# A nanobody against a bacterial anti-sigma factor antagonist

The surface this nanobody covers on its target, a bacterial anti-sigma factor antagonist, is part helix and part loop. The helical part presents two glutamates, an asparagine and several hydrophobic side chains, while the adjoining loops mix charged and nonpolar residues.

Target sequence: MLSPSIRREQYGELEIVTLRGQFVGGKETDELRATLNEILQGQRHTILLDLSNVTYLNSTALGVLIAAHSSITKRGGKIALCGLSESLENIFVITKLSMVFDIYRDRDAAIQALLSSSTNM

Starting nanobody: DVQLVESGGGLVQPGGSLRLSCVASGFTIGHAITGWVRQAPGKGLEWVSYIYLLGKTKYADSVEGRFAISRDNAKNTLYLQMNRLKPEDTAVYYCAKEMFVDPDTGELHYEIAGQGTQVTVSS

All structures and outcomes here are model-based predictions, and none has been tested experimentally. Residues are numbered sequentially along each chain, not by an antibody scheme. Each trial makes one mutation in the incumbent, the best design so far.

## Trial 1: Tyr52→Gly

With Tyr52→Gly, the binder is predicted to hold the target more loosely. The tyrosine lies against target Glu86 and Glu89, whereas the glycine variant cannot be placed reliably. Removing the ring probably costs packing surface and loosens the backbone. The starting design stays.

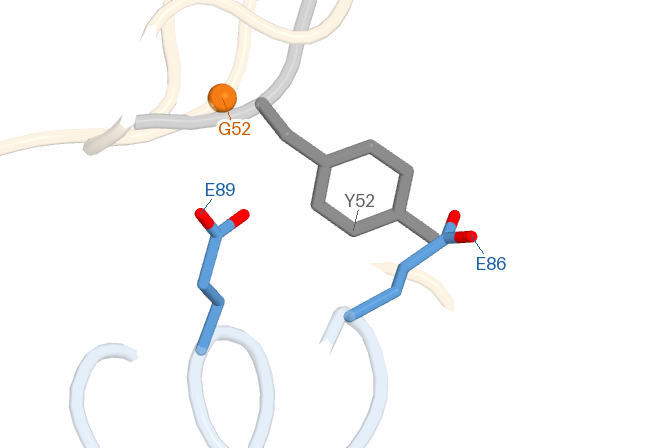
Tyr52→Gly, with the old side chain in gray, the new residue in orange and target Glu86 and Glu89 in blue. Here and below, any dashes link polar atoms that lie close in one sampled model; the description keeps to bonds found in a majority of the models.

## Trial 2: His31→Lys

Relative to the incumbent, His31→Lys is expected to bind far better. Histidine makes only a backbone hydrogen bond to target Ser98. Lysine keeps it and adds three target partners: it rests against Met99, hydrogen-bonds to the Phe101 backbone and forms a salt bridge with Asp102. A long aliphatic stem with a positive tip seems well suited to this patch. Lys31 is carried forward.

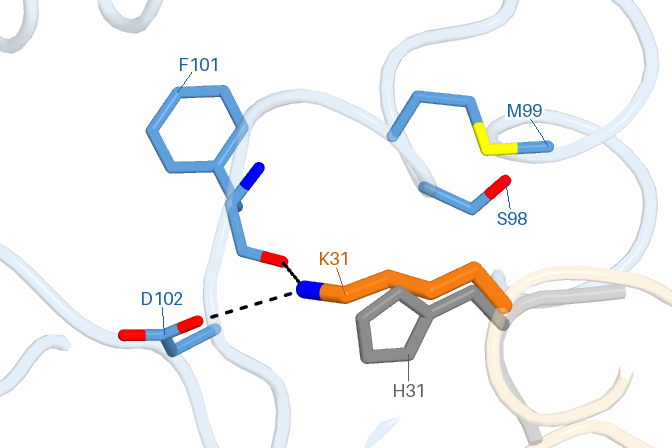
His31→Lys beside target Ser98, Met99, Phe101 and Asp102.

## Trial 3: Lys31→Trp

Under the Lys31→Trp variant, interaction with the target is predicted to be strongly disfavoured. Lysine's contacts from target Ser98 to Asp102 give way to an uncertain binding geometry. The rigid, uncharged indole presumably cannot follow the path of the flexible lysine, which stays.

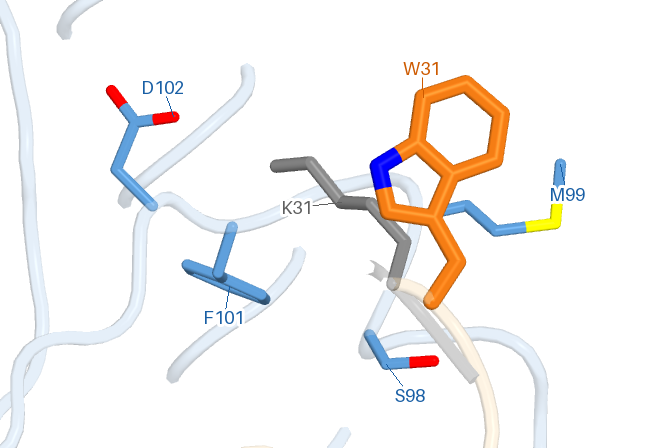
Lys31→Trp beside target Ser98, Met99, Phe101 and Asp102.

## Trial 4: Thr28→Pro

With Thr28→Pro, the binder is predicted to hold the target more tightly. Threonine has no lasting partner, while proline settles against target Met99. Its nonpolar ring suits methionine and may also stiffen the binder's loop. Pro28 joins Lys31 in the incumbent.

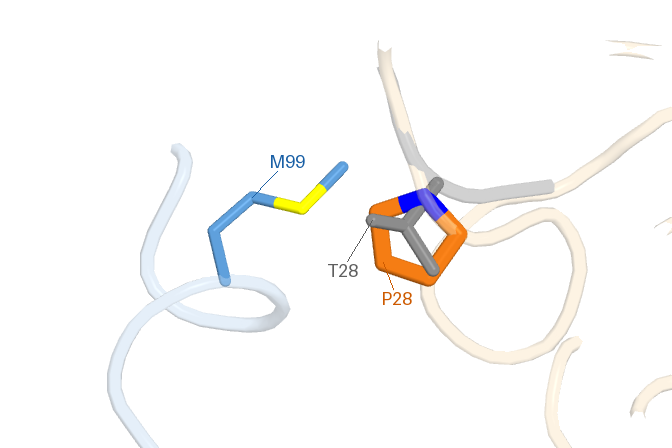
Thr28→Pro beside target Met99.

## Trial 5: Lys31→Leu

Relative to the incumbent, Lys31→Leu is expected to bind far worse. Leucine preserves the backbone bond to target Ser98 and the contact with Met99, but loses the salt bridge to Asp102. This suggests that a hydrophobic stem alone is insufficient and that the charged tip matters. Lys31 is retained.

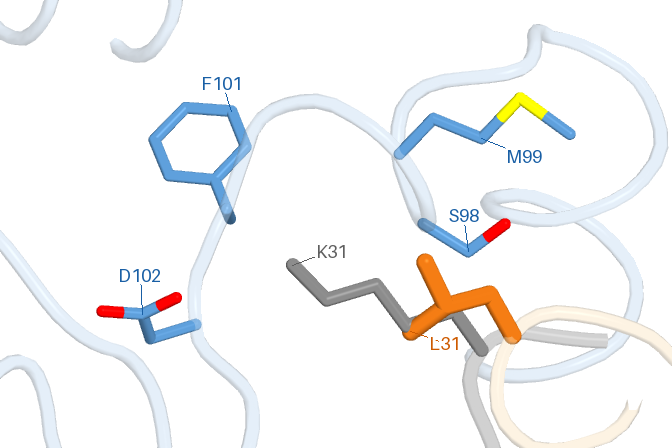
Lys31→Leu beside target Ser98, Met99, Phe101 and Asp102.

## Trial 6: Pro103→Val

Under the Pro103→Val variant, the modelled interaction is strongly disfavoured. Binder Pro103 only grazes target Ile94, and valine makes no persistent contact. So small a difference does not explain the result, although proline may help set the shape of its loop. The mutation is dropped.

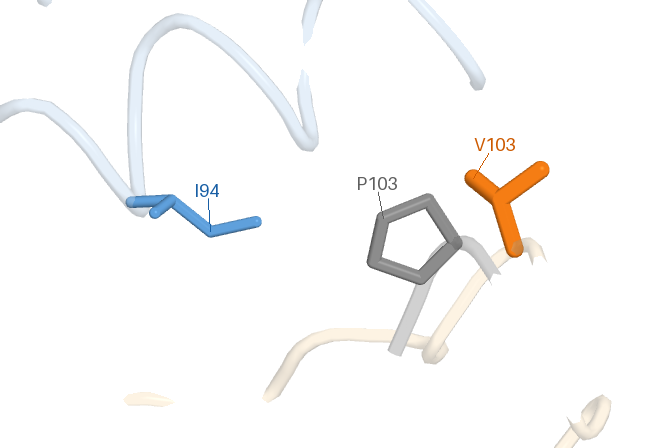
Pro103→Val beside target Ile94.

## Trial 7: Tyr52→Asn

With Tyr52→Asn, predicted binding is much looser. Tyrosine covers target Glu86 and Glu89, but the asparagine variant finds no dependable placement. A short amide probably cannot replace the broad face of the ring, so Tyr52 stays.

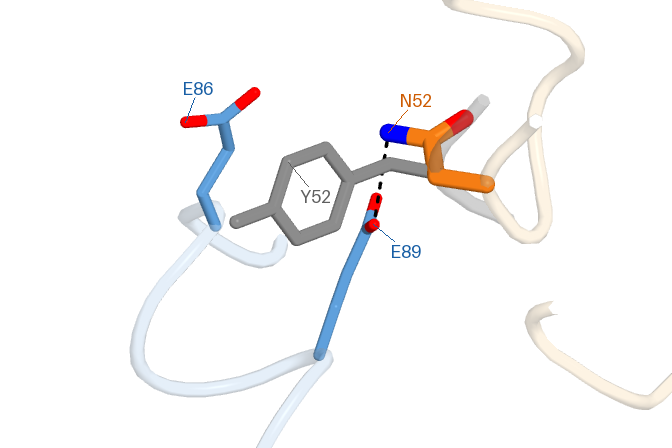
Tyr52→Asn beside target Glu86 and Glu89.

## Trial 8: Leu54→Ile

Relative to the incumbent, Leu54→Ile is expected to bind far worse. Leucine nestles among target Leu84, Glu89, Ile103, Tyr104 and Arg105. Isoleucine keeps the backbone bond to Glu89 but lies against only Glu89 and Arg105. The two are isomers, so shape is the likely cause: branching nearer the backbone appears to keep isoleucine from the hydrophobic residues. Leu54 remains.

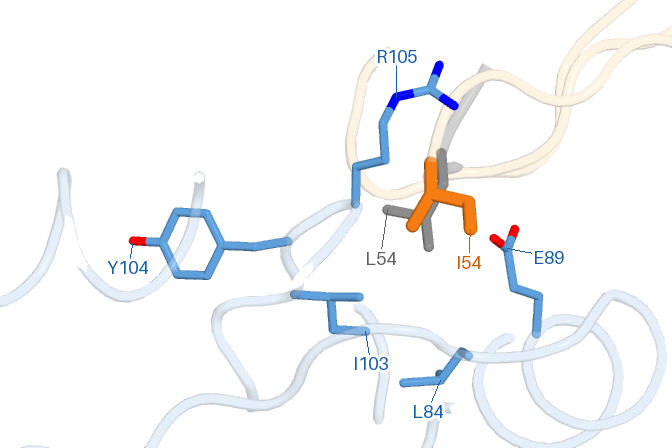
Leu54→Ile among target Leu84, Glu89, Ile103, Tyr104 and Arg105.

## Trial 9: Val101→Ile

Under the Val101→Ile variant, interaction with the target is predicted to be favoured. Both residues make a backbone hydrogen bond to target Asn90, and isoleucine also leans against that residue. Its extra carbon plausibly fills a small gap without disturbing the bond. Ile101 is carried forward with Pro28 and Lys31.

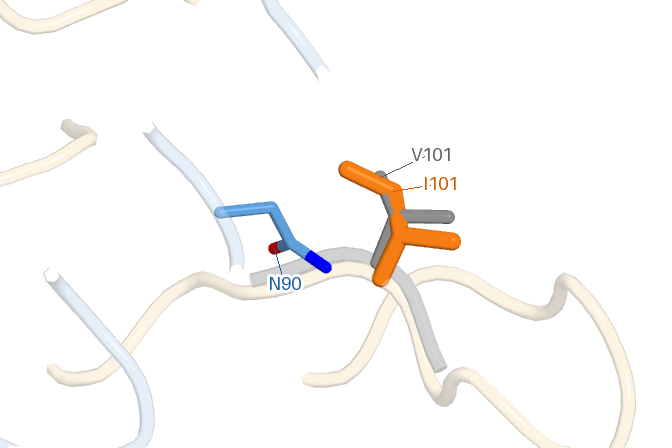
Val101→Ile beside target Asn90.

## Trial 10: Leu53→Gln

With Leu53→Gln, the binder is predicted to hold the target much more loosely. The backbone bond to target Glu89 survives, but the side chain exchanges contact with target Val93 for contact with Glu89. A polar amide is probably a poor partner for the nonpolar valine. The incumbent is unchanged.

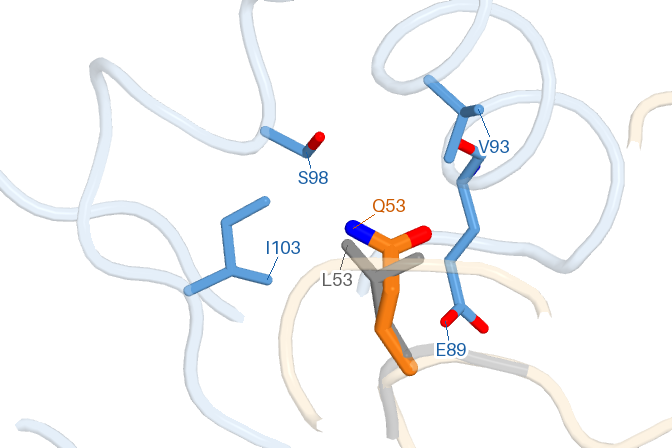
Leu53→Gln near target Glu89, Val93, Ser98 and Ile103.

## Trial 11: Leu53→Tyr

Relative to the incumbent, Leu53→Tyr is expected to bind far worse. Leucine engages target Glu89 and Val93, while the tyrosine variant yields no trustworthy complex. The ring's bulk or its hydroxyl could be responsible, and this trial cannot separate them. The mutation is dropped.

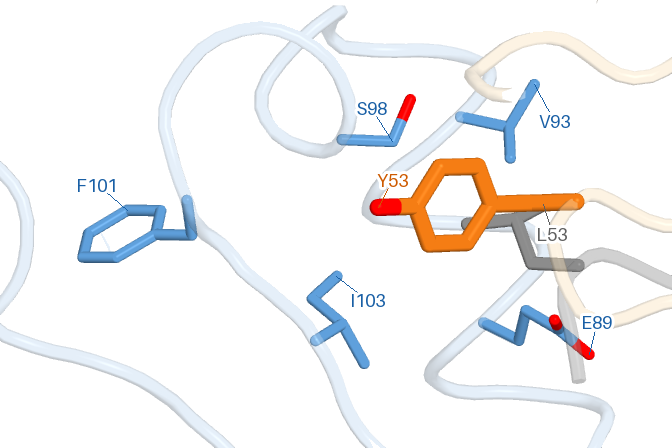
Leu53→Tyr near target Glu89, Val93, Ser98, Phe101 and Ile103.

## Trial 12: Tyr52→Arg

Under the Tyr52→Arg variant, the modelled interaction is strongly disfavoured. Where tyrosine simply rests on target Glu86 and Glu89, arginine forms salt bridges with both, still lies against Glu86, and hydrogen-bonds to the Glu86 backbone and to Asn90. Binder Glu98 and Phe100 also gain contact with target Val93 and Asn90, respectively.

However, binder Leu53 and Leu54 lose their backbone bonds to target Glu89, Leu54 stops resting on it, and binder Lys97 approaches the like-charged target Lys96. The new charge pairs apparently come at the price of a shifted interface. Tyr52 stays.

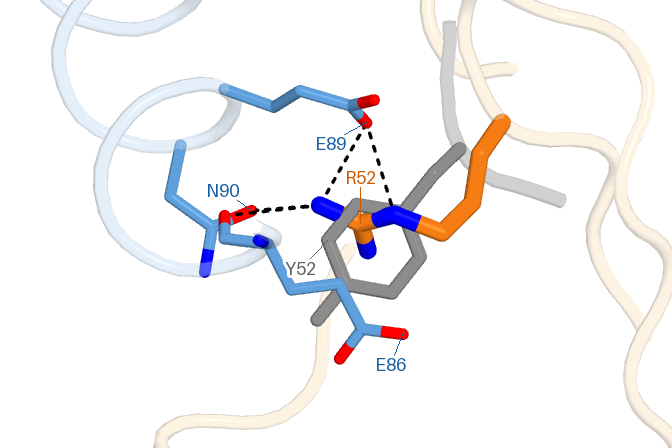
Tyr52→Arg beside target Glu86, Glu89 and Asn90.

## Trial 13: Leu53→Phe

With Leu53→Phe, predicted binding is tighter. Phenylalanine keeps the backbone bond to target Glu89 and the contact with Val93, and also spreads against Glu89, Ser98 and Ile103. Elsewhere, binder Leu54 picks up target Leu84, while binder Lys31 loses its salt bridge to target Asp102.

The broader packing seems to outweigh that loss. Since a ring fits here, tyrosine's problem is probably its hydroxyl, which is costly to bury without a partner. Phe53 enters the incumbent.

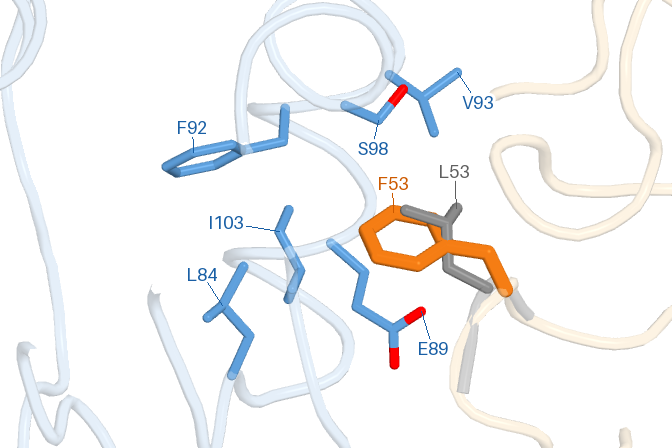
Leu53→Phe among target Leu84, Glu89, Phe92, Val93, Ser98 and Ile103.

## Trial 14: Lys56→Met

Relative to the incumbent, Lys56→Met is expected to bind far worse. Methionine still touches target Glu86 but cannot form lysine's salt bridge with it. Binder Ile33 gains contact with target Glu89, and Tyr52 with target Asn90, but binder Glu98 loses its salt bridge to target Lys96 and Ile101 lets go of Asn90. The charge at position 56 may therefore help align the whole interface. Lys56 is retained.

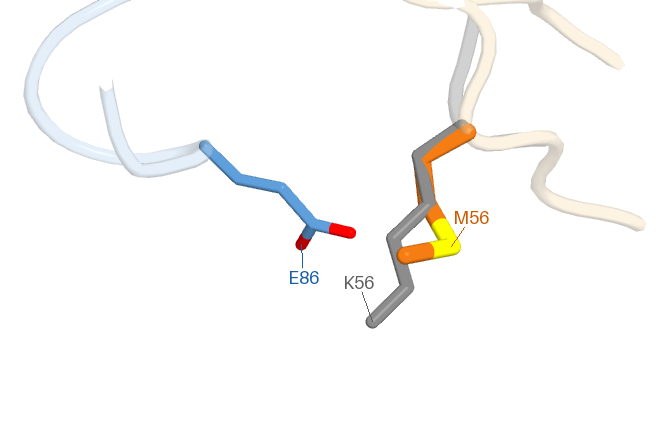
Lys56→Met beside target Glu86.

## Trial 15: Leu54→Ile

Under the Leu54→Ile variant, now alongside Phe53 and Ile101, interaction is predicted to be strongly disfavoured. Leucine spans target Leu84, Glu89 and Ile103 to Arg105, whereas isoleucine this time gives no reliable arrangement. The preference for leucine's shape seems to persist beside the larger neighbour, and Leu54 stays.

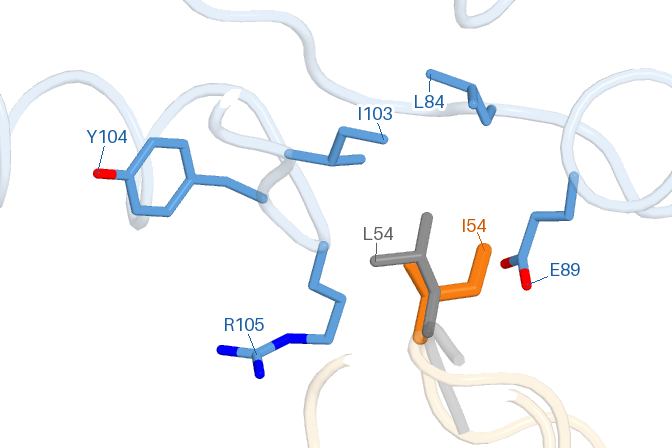
Leu54→Ile among target Leu84, Glu89, Ile103, Tyr104 and Arg105.

## Trial 16: Phe53→His

With Phe53→His, the binder is predicted to hold the target much more loosely. Phenylalanine fits against target Glu89, Val93, Ser98 and Ile103, but the histidine variant's placement is uncertain. As with glutamine and tyrosine, polarity is the likely liability. Phe53 remains.

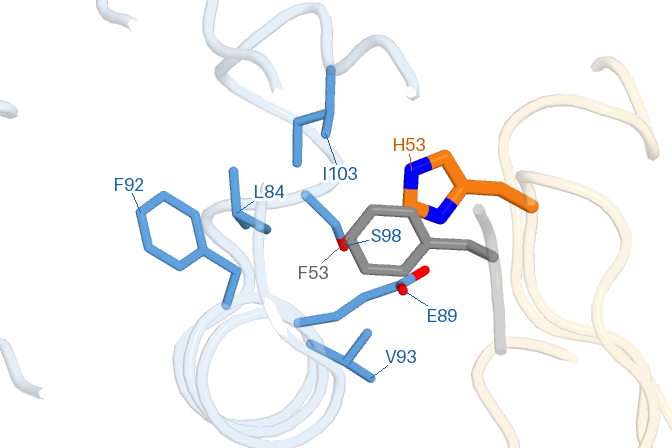
Phe53→His among target Leu84, Glu89, Phe92, Val93, Ser98 and Ile103.

## Trial 17: Leu54→Tyr

Relative to the incumbent, Leu54→Tyr is expected to bind far worse. Leucine sits between target Leu84, Glu89 and the loop from Ile103 to Arg105, while tyrosine gives no well-defined complex. A long, flat ring probably mismatches a site that discriminates even against isoleucine. Leu54 is kept.

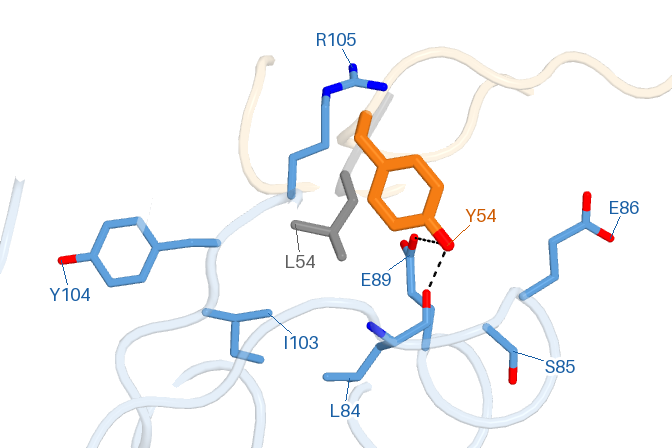
Leu54→Tyr near target Leu84, Glu86, Glu89, Ile103, Tyr104 and Arg105.

## Trial 18: Tyr52→Val

Under the Tyr52→Val variant, the modelled interaction is strongly disfavoured. Tyrosine lies across target Glu86 and Glu89, and the valine variant cannot be positioned with confidence. Valine is presumably too short to cover the same surface. The incumbent stands.

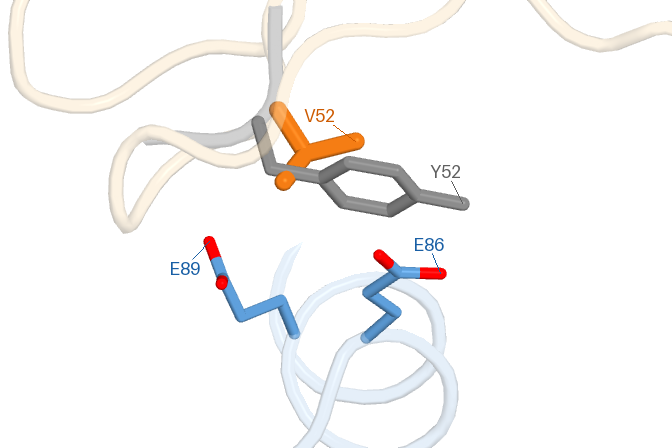
Tyr52→Val, laid onto the incumbent's pose, beside target Glu86 and Glu89.

## The best design

The best design carries Thr28→Pro/His31→Lys/Leu53→Phe/Val101→Ile. It is predicted to bind far better than the starting nanobody, and its interface is modelled with confidence.

Final sequence: DVQLVESGGGLVQPGGSLRLSCVASGFPIGKAITGWVRQAPGKGLEWVSYIYFLGKTKYADSVEGRFAISRDNAKNTLYLQMNRLKPEDTAVYYCAKEMFIDPDTGELHYEIAGQGTQVTVSS

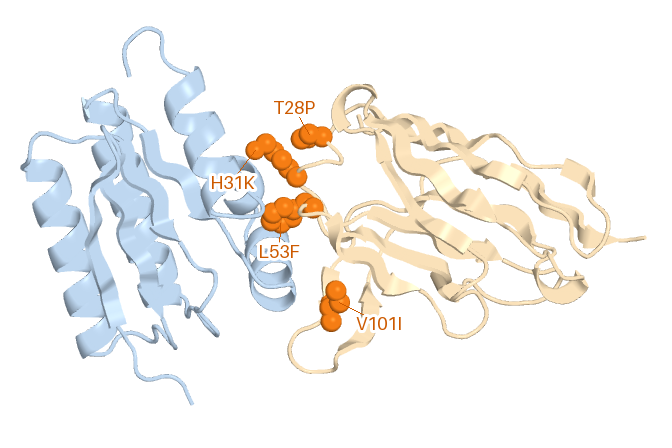
The final complex, with the target in pale blue, the binder in pale orange and the side chains that differ from the start as orange spheres.

## What this target wants from a binder

The predictions favour a closely fitted core at binder positions 52 to 54: tyrosine across target Glu86 and Glu89, phenylalanine against Val93 and Ile103, and leucine reaching Leu84 and the loop around Tyr104. Positions 53 and 54 also make backbone hydrogen bonds to target Glu89.

Around this core, they favour lysine at binder position 56, paired with target Glu86, and at 31, near target Met99 and Asp102, although the Asp102 salt bridge is absent from the final model. Nonpolar packing is favoured from binder Pro28 on target Met99 and from binder Ile101 on target Asn90. Binder Ile33 and Phe100 touch target Val93 and Ile94, and binder Lys58 and Glu98 form salt bridges with target Glu86 and Lys96, but no trial tests their importance.

The predictions argue against small residues or arginine at binder position 52, polar groups at 53, altered branching or a bulky ring at 54, neutral replacements for Lys31 or Lys56, and valine in place of Pro103. Added contacts appear to help only when the core keeps its fit.